The starting design is a 77-residue helical minibinder, modelled with its first helix lying along the helices of its target, a bAvd-like domain-containing protein. Nothing here is measured in the lab; structures and outcomes alike are computed predictions.

Target sequence: MLQKKAEIFLDRIYPLLRNFPQSEKFCLCQEIKQACYRVIRNTMMYSALKTDDRIHYLREVDADLKLLLIHFGMARNQKYITQKKAYELQEKISELGRICGGLIKAHYGKK

Starting binder sequence: MDKETRLLVAMMKVLFEALEKFFGEEDPEAAELADETAKFFKELQKVESSEEAMRKLYEFFQKMDADPNFFPIDDSN

The two are predicted to dock like this:
């Protein structure tokens, strides 16, 4: 079981490592990971708070979604991912942005 | 579940789909994680309590963050 999981993990990583120089892959993937963590944490803060100033957390989410669009564009430009994969990822992030924007508009529209 | 919570859940679903697409395209174990994620969000959308839905989502994130296969990057952070 443990040996089989290690073999599966290595097989998963190898194609990504071949397409990314090691230092650039680590830095870009770390930036993507951190932006996603901030999106999750700020969404949870927005959900947990009841005060009007909670909107700040959705604005942070909006900023990080724009950062993710940039990160996926960088990955495409460096050929770490295909143009098709970058387009699909950026479309998903844009969908997130539309939902986030709708929540922000709803916040101000209720006032 | 209220409209705001439904939108937050939908937003998180799309985020996890993007993460899994970026990291897991050609990996059988990543396909299993994507299937687990899809099943989780299908059941989450049926939850009536907004508080319960957000609690379950937080717990799911903590589980996935602890899984080395979710972010298969060796980092020392």
């Amino acid at each position: 079981m443990l040996q089989k999981k290690a073999e599966i993990f290595l097989d998963r990583i190898y194609p990504l490592l071949r397409n990314f120089p090691q230092s650039e892959k680590f830095c870009l993937c770390q930036e993507i990971k951190q932006a996603c963590y901030r999106v999750i944490r700020n969404t949870m803060m927005y959900s947990a708070l009841k005060t009007d100033d909670r909107i700040h957390y959705l604005r942070e989410v909006d900023a990080d979604l724009k950062l993710l669009l940039i990160h996926f564009g960088m990955a495409r430009n460096q050929k770490y991912i295909t143009q098709k994969k970058a387009y699909e990822l950026q479309e998903k992030i844009s969908e997130l942005g539309r939902i986030c924007g709708g929540l922000i508009k709803a916040h101000y529209g209720k006032k | 579940m209220d409209k705001e919570t439904r939108l937050l859940v939908a937003m998180m679903k799309v985020l996890f789909e993007a993460l899994e697409k970026f990291f897991g395209e050609e990996d059988p174990e990543a396909a299993e994680l994507a299937d687990e994620t899809a099943k989780f969000f299908k059941e989450l959308q049926k939850v009536e309590s907004s508080e319960e839905a957000m609690r379950k989502l937080y717990e799911f994130f903590q589980k996935m963050d602890a899984d080395p296969n979710f972010f298969p990057i060796d980092d020392s952070n």

Binder helix 1 lays Leu7, Leu8, Met11, Val14, Leu15, Leu19 and Phe22 on a largely nonpolar stretch of the target. At the edges, binder Glu4 and Glu17 form salt bridges with target Arg54 and Lys92, respectively. Binder helices 3 and 4 cover the neighbouring surface around target Tyr37, Ile40 and Met44.

The first design carries M11F in helix 1, and its predicted association with the target is strongly favored over that of the start. Met11 rests on target Thr43, Leu96, Ile99 and Cys100; the ring gives up Cys100 and reaches Val39, Val61 and Leu65 as the pose shifts. A less flexible, more hydrophobic side chain may suit this greasy pocket. This becomes the working design, the one on which new edits are made.

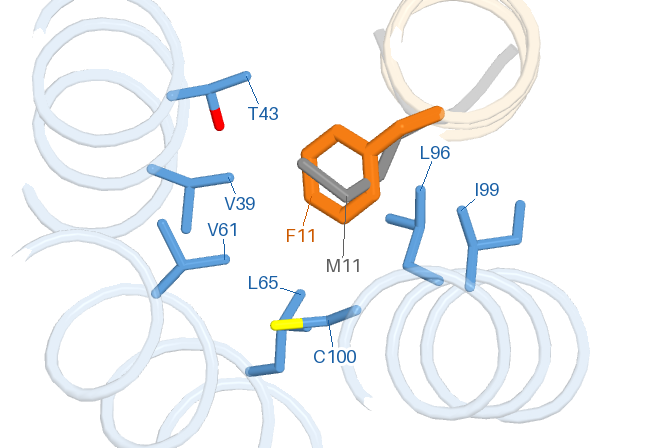
M11F among target Val39, Thr43, Val61, Leu65, Leu96 and Ile99, with the old side chain gray, the new one orange and target residues blue. In every panel, a dashed line is a polar contact in that particular model; only those that persist from model to model count as bonds in the text.

With E4A, F11Y and A18L, all in helix 1, the predicted interface is far worse than the working design's. No reliable placement emerges, so there are no new contacts to inspect. Ala4 cannot keep Glu4's salt bridges to target Arg54 and Lys110, Tyr11 would bring a hydroxyl into the nonpolar pocket, and Leu18 might crowd target Lys92. Any of these could be responsible, and none is kept.

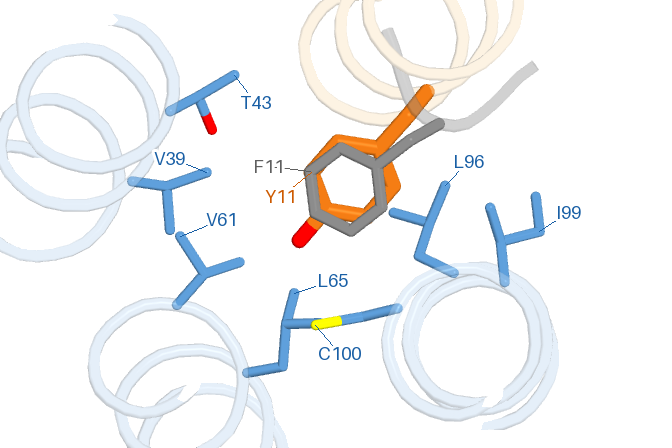
F11Y with target Val39, Thr43, Val61, Leu65, Leu96 and Ile99.

When L19R and K21R are applied to helix 1, contact with the target is expected to weaken sharply, and both are dropped. Again the binder finds no dependable position. Leu19 normally sits on target Cys36, and Lys21 lies against target Lys92. Forcing a charge into the nonpolar face at position 19 seems the likelier culprit, though the edits are not separated.

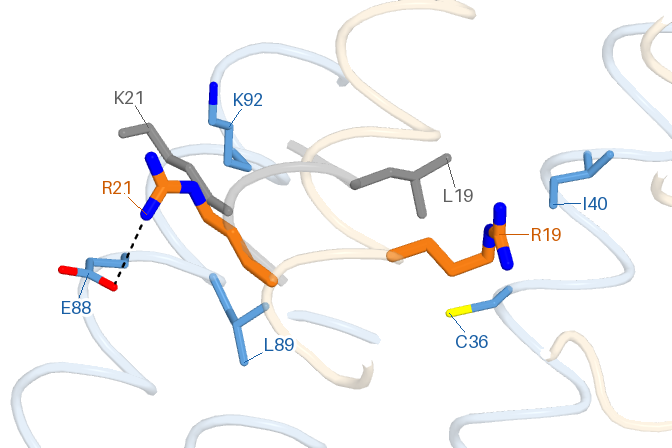
L19R and K21R with target Cys36, Ile40, Glu88, Leu89 and Lys92.

For K21I in helix 1 with D75F in helix 4, the predicted consequence for complex formation is a gain. Ile21 preserves the backbone hydrogen bond to target Lys85 and the contact with Lys92, while also settling against Lys85, Glu88 and Leu89. Asp75 has no consistent partner, whereas Phe75 lies on target Lys33 and Tyr37. Either patch of added packing could help, and both edits enter the working design.

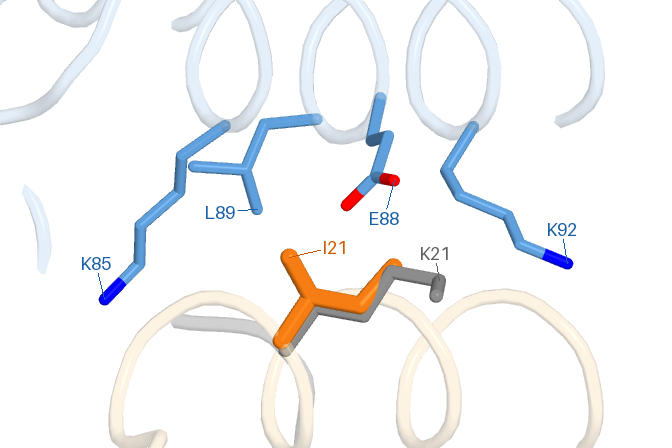
K21I beside target Lys85, Glu88, Leu89 and Lys92.

For the binder carrying Y58Q in helix 3, predicted association is on par with the working design, which stays unchanged. Tyr58 covers target Ser47 and Ala48 and hydrogen bonds to the Ser47 backbone. Glutamine loses the packing but still bonds to Ser47, suggesting that the ring adds little.

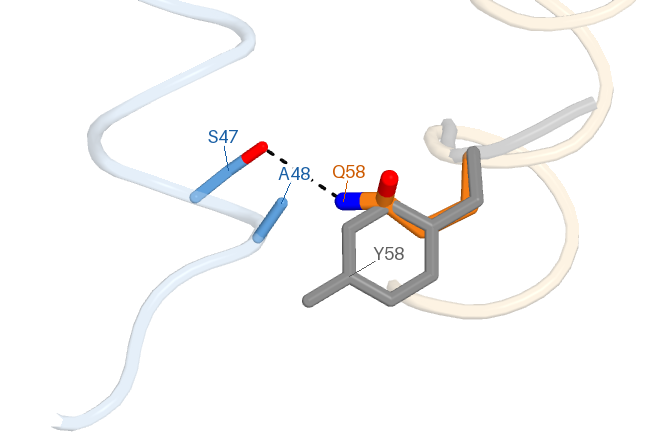
Y58Q beside target Ser47 and Ala48.

With the loop edit S76G, the modelled interface is about equal to the working design's, and the edit is set aside. Ser76 only grazes target Gln30, and Gly76 makes a backbone hydrogen bond to target Gln34. Such a peripheral bond may offer little over one to water.

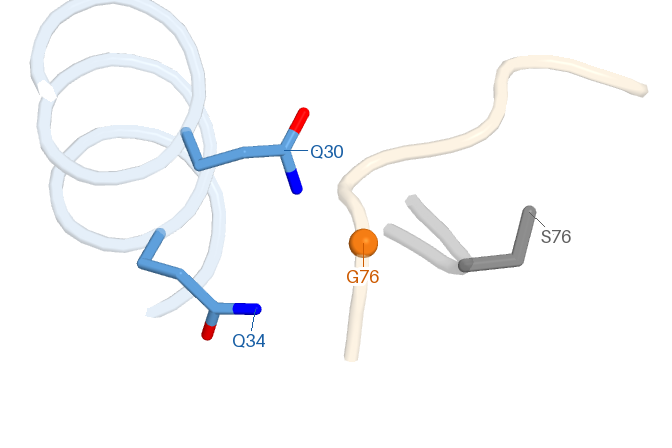
S76G near target Gln30 and Gln34.

When A38T in helix 2 and Y58N in helix 3 are applied, predicted binding persists essentially unchanged, and neither is kept. Position 38 has no stable contact with the target before or after. Asn58 merely brushes target Ser47, giving up the tyrosine's packing and hydrogen bond, so this position again looks forgiving.

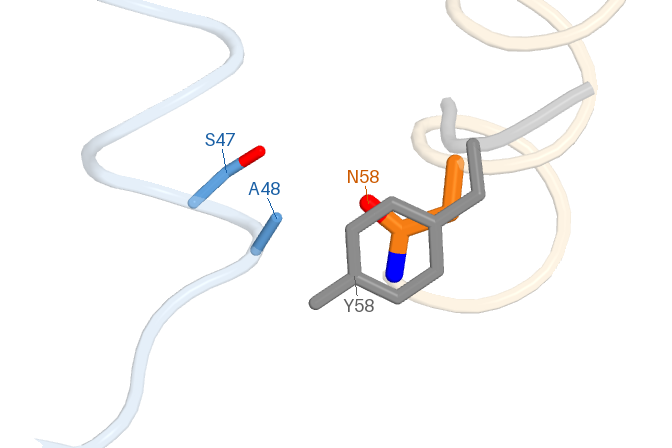
Y58N beside target Ser47 and Ala48.

Back in helix 1, F11L makes no real difference to predicted complex formation. Leucine holds target Thr43, Leu96 and Ile99 but falls short of Val39, Val61 and Leu65, while binder Met12 and Phe61 pick up contacts nearby. The ring's longer reach thus seems dispensable, and a bulky hydrocarbon side chain may be enough. Phe11 stays.

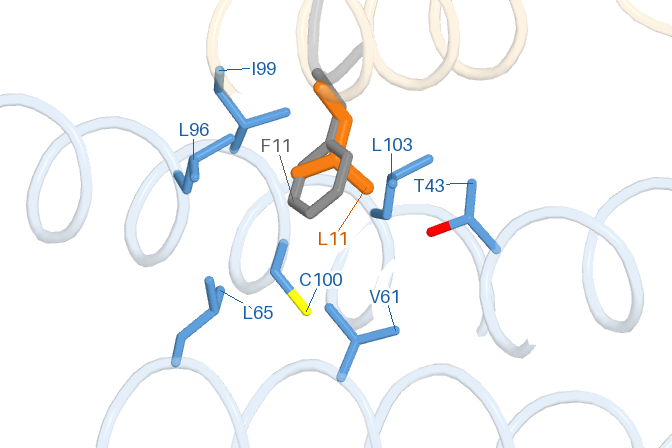
F11L among target Thr43, Val61, Leu65, Leu96 and Ile99.

For the binder combining Y58Q and S76G with D74L in helix 4, predicted association is favored over the working design, and all three are carried forward. Gln58 trades the ring's packing for hydrogen bonds to both the side chain and backbone of target Ser47. Gly76 has no regular partner, and Leu74, like the aspartate, only skims target Lys33. Elsewhere, binder Met12, Phe16 and Phe22 gain packing on target Thr43, Ile40 and Leu89, respectively. Y58Q and S76G are each neutral alone, which points to D74L or the combination, but the local contacts do not explain the gain.

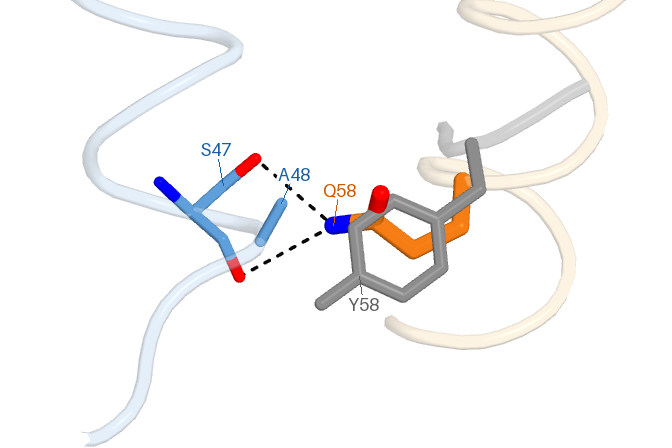
Y58Q with target Ser47 and Ala48.

With E17D and I21Y in helix 1, the computed interface roughly matches the working design's, and neither is adopted. The shorter Asp17 loses the salt bridge to target Lys92, while Tyr21 keeps the same partners as isoleucine. That salt bridge may be worth little, unless the tyrosine compensates for it.

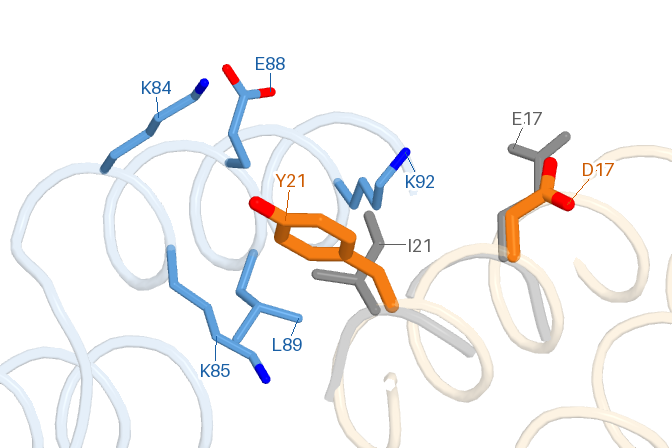
E17D and I21Y with target Lys84, Lys85, Glu88, Leu89 and Lys92.

When V14E in helix 1 and L74D in helix 4 are applied, contact with the target is predicted to weaken, so both are discarded. Val14 nestles among target Lys92, Glu95 and Leu96. Glu14 gains a salt bridge to Lys92, but sits beside acidic Glu95 and nonpolar Leu96, which may cost more than the bridge repays. Position 74 still only grazes target Lys33, yet its reversal could share the blame.

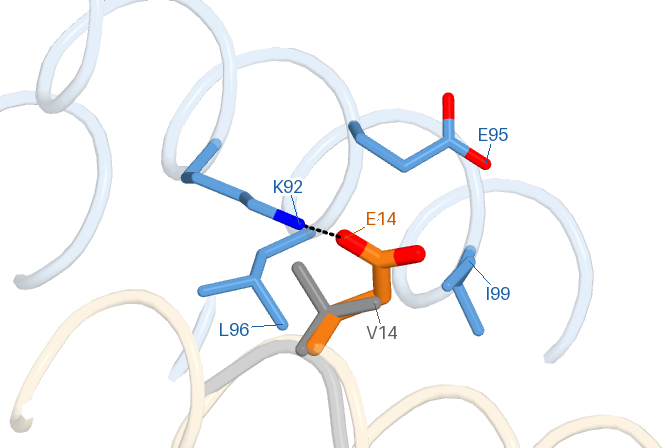
V14E with target Lys92, Glu95, Leu96 and Ile99.

For K42E in helix 2 with F75L in helix 4, the computed effect on complex formation is a loss, and neither is retained. Position 42 has no lasting target contact in either form. In the working design Phe75 now spans target Lys33, Cys36, Tyr37 and Ile40, whereas leucine reaches only Tyr37. That reduced coverage is the probable cause.

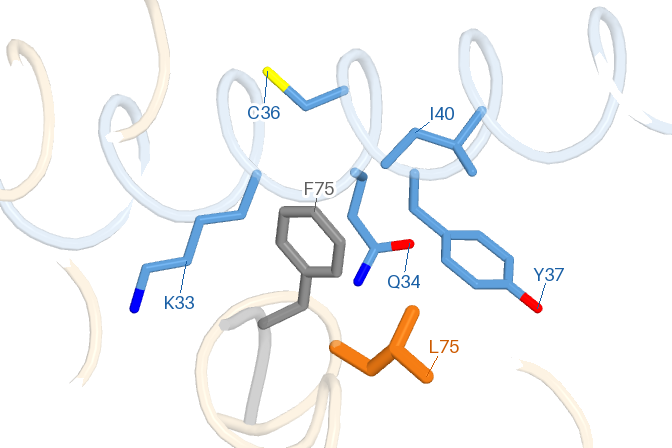
F75L with target Lys33, Gln34, Cys36, Tyr37 and Ile40.

For the binder pairing F75L with D65S in helix 3, predicted association is disfavored relative to the working design, which stands. Ser65 forfeits the salt bridge to target Arg41 and just brushes Met44, while Leu75 again holds only target Tyr37. Two losses sharing F75L cast suspicion on that edit, although the salt bridge may also count.

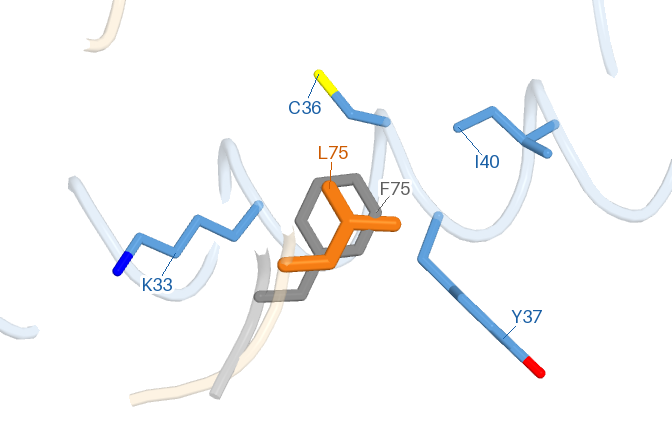
F75L beside target Lys33, Cys36, Tyr37 and Ile40.

With I21S in helix 1 and M64I in helix 3, the interface is expected to be about as good as the working design's, and neither is taken up. Ser21 keeps the backbone hydrogen bond to target Lys85 and exchanges the isoleucine's packing for another bond to that lysine. Position 64 remains at the fringe, near target Met44. Hydrophobic packing at position 21 therefore appears optional.

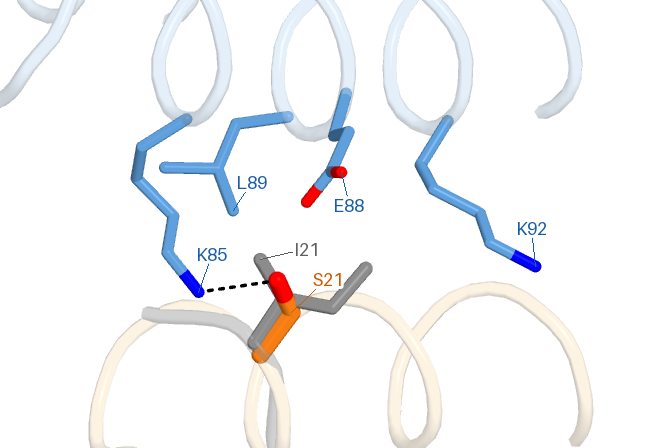
I21S beside target Lys85, Glu88, Leu89 and Lys92.

When F75G is applied alone in helix 4, modelled binding weakens, so Phe75 stays. Glycine loses the ring's contacts with target Lys33, Cys36, Tyr37 and Ile40, and may also loosen the helix. Since the designs with helix-friendly leucine suffer too, lost packing is the simpler explanation.

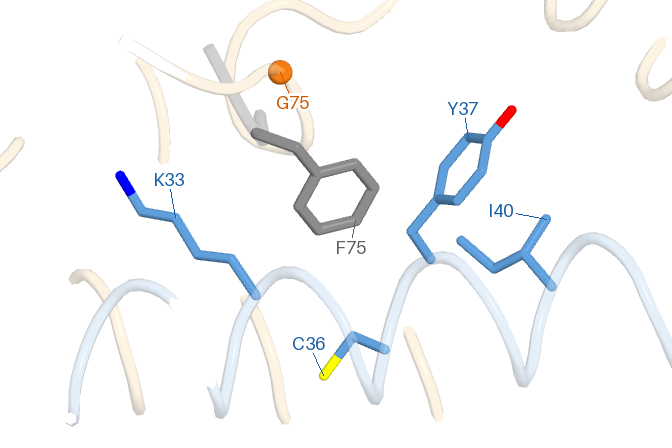
F75G with target Lys33, Cys36, Tyr37 and Ile40.

F23H, at the end of helix 1, makes no appreciable difference to predicted complex formation and is left out. Phe23 leans on target Lys33, while histidine makes only glancing contact with Lys33 and Lys85. This edge position seems to accept a more polar ring.

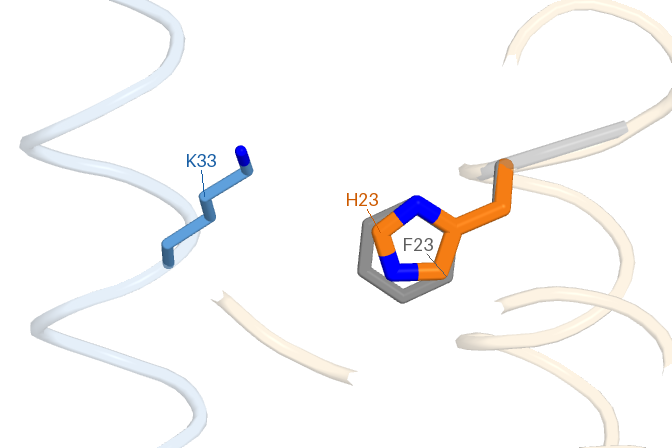
F23H beside target Lys33.

The best design overall carries M11F, K21I, Y58Q, D74L, D75F and S76G. It is predicted to bind far better than the start, with a confidently modelled interface.

Final binder sequence: MDKETRLLVAFMKVLFEALEIFFGEEDPEAAELADETAKFFKELQKVESSEEAMRKLQEFFQKMDADPNFFPILFGN

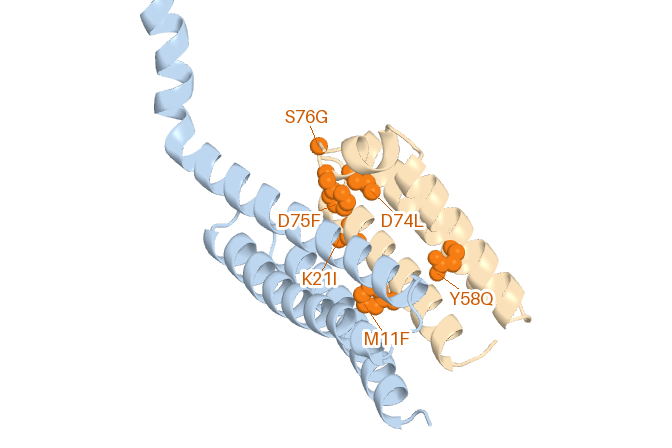
The whole final complex, with the target pale blue, the binder pale orange and the side chains that differ from the start as orange spheres.

Against this target, the predictions favor two hydrophobic anchors. Binder position 11 wants phenylalanine or leucine in the pocket around target Thr43, Leu96 and Ile99. Binder position 75 does best with phenylalanine, broad enough to span target Lys33, Cys36, Tyr37 and Ile40. Binder Leu7, Leu8, Val14, Leu15, Leu19 and Phe22 complete the nonpolar face, though none is varied alone, and Leu74 accompanies the better designs for no clear structural reason. Binder positions 17, 21, 23, 58, 64 and 76 appear tolerant, and polar contacts at the rim often change little.

The predictions argue against shrinking Phe75. More tentatively, because these edits come only in combinations, they argue against charge at binder positions 14 and 19, a hydroxyl at 11, extra bulk at 18, and removing the acidic side chains at 4 and 65.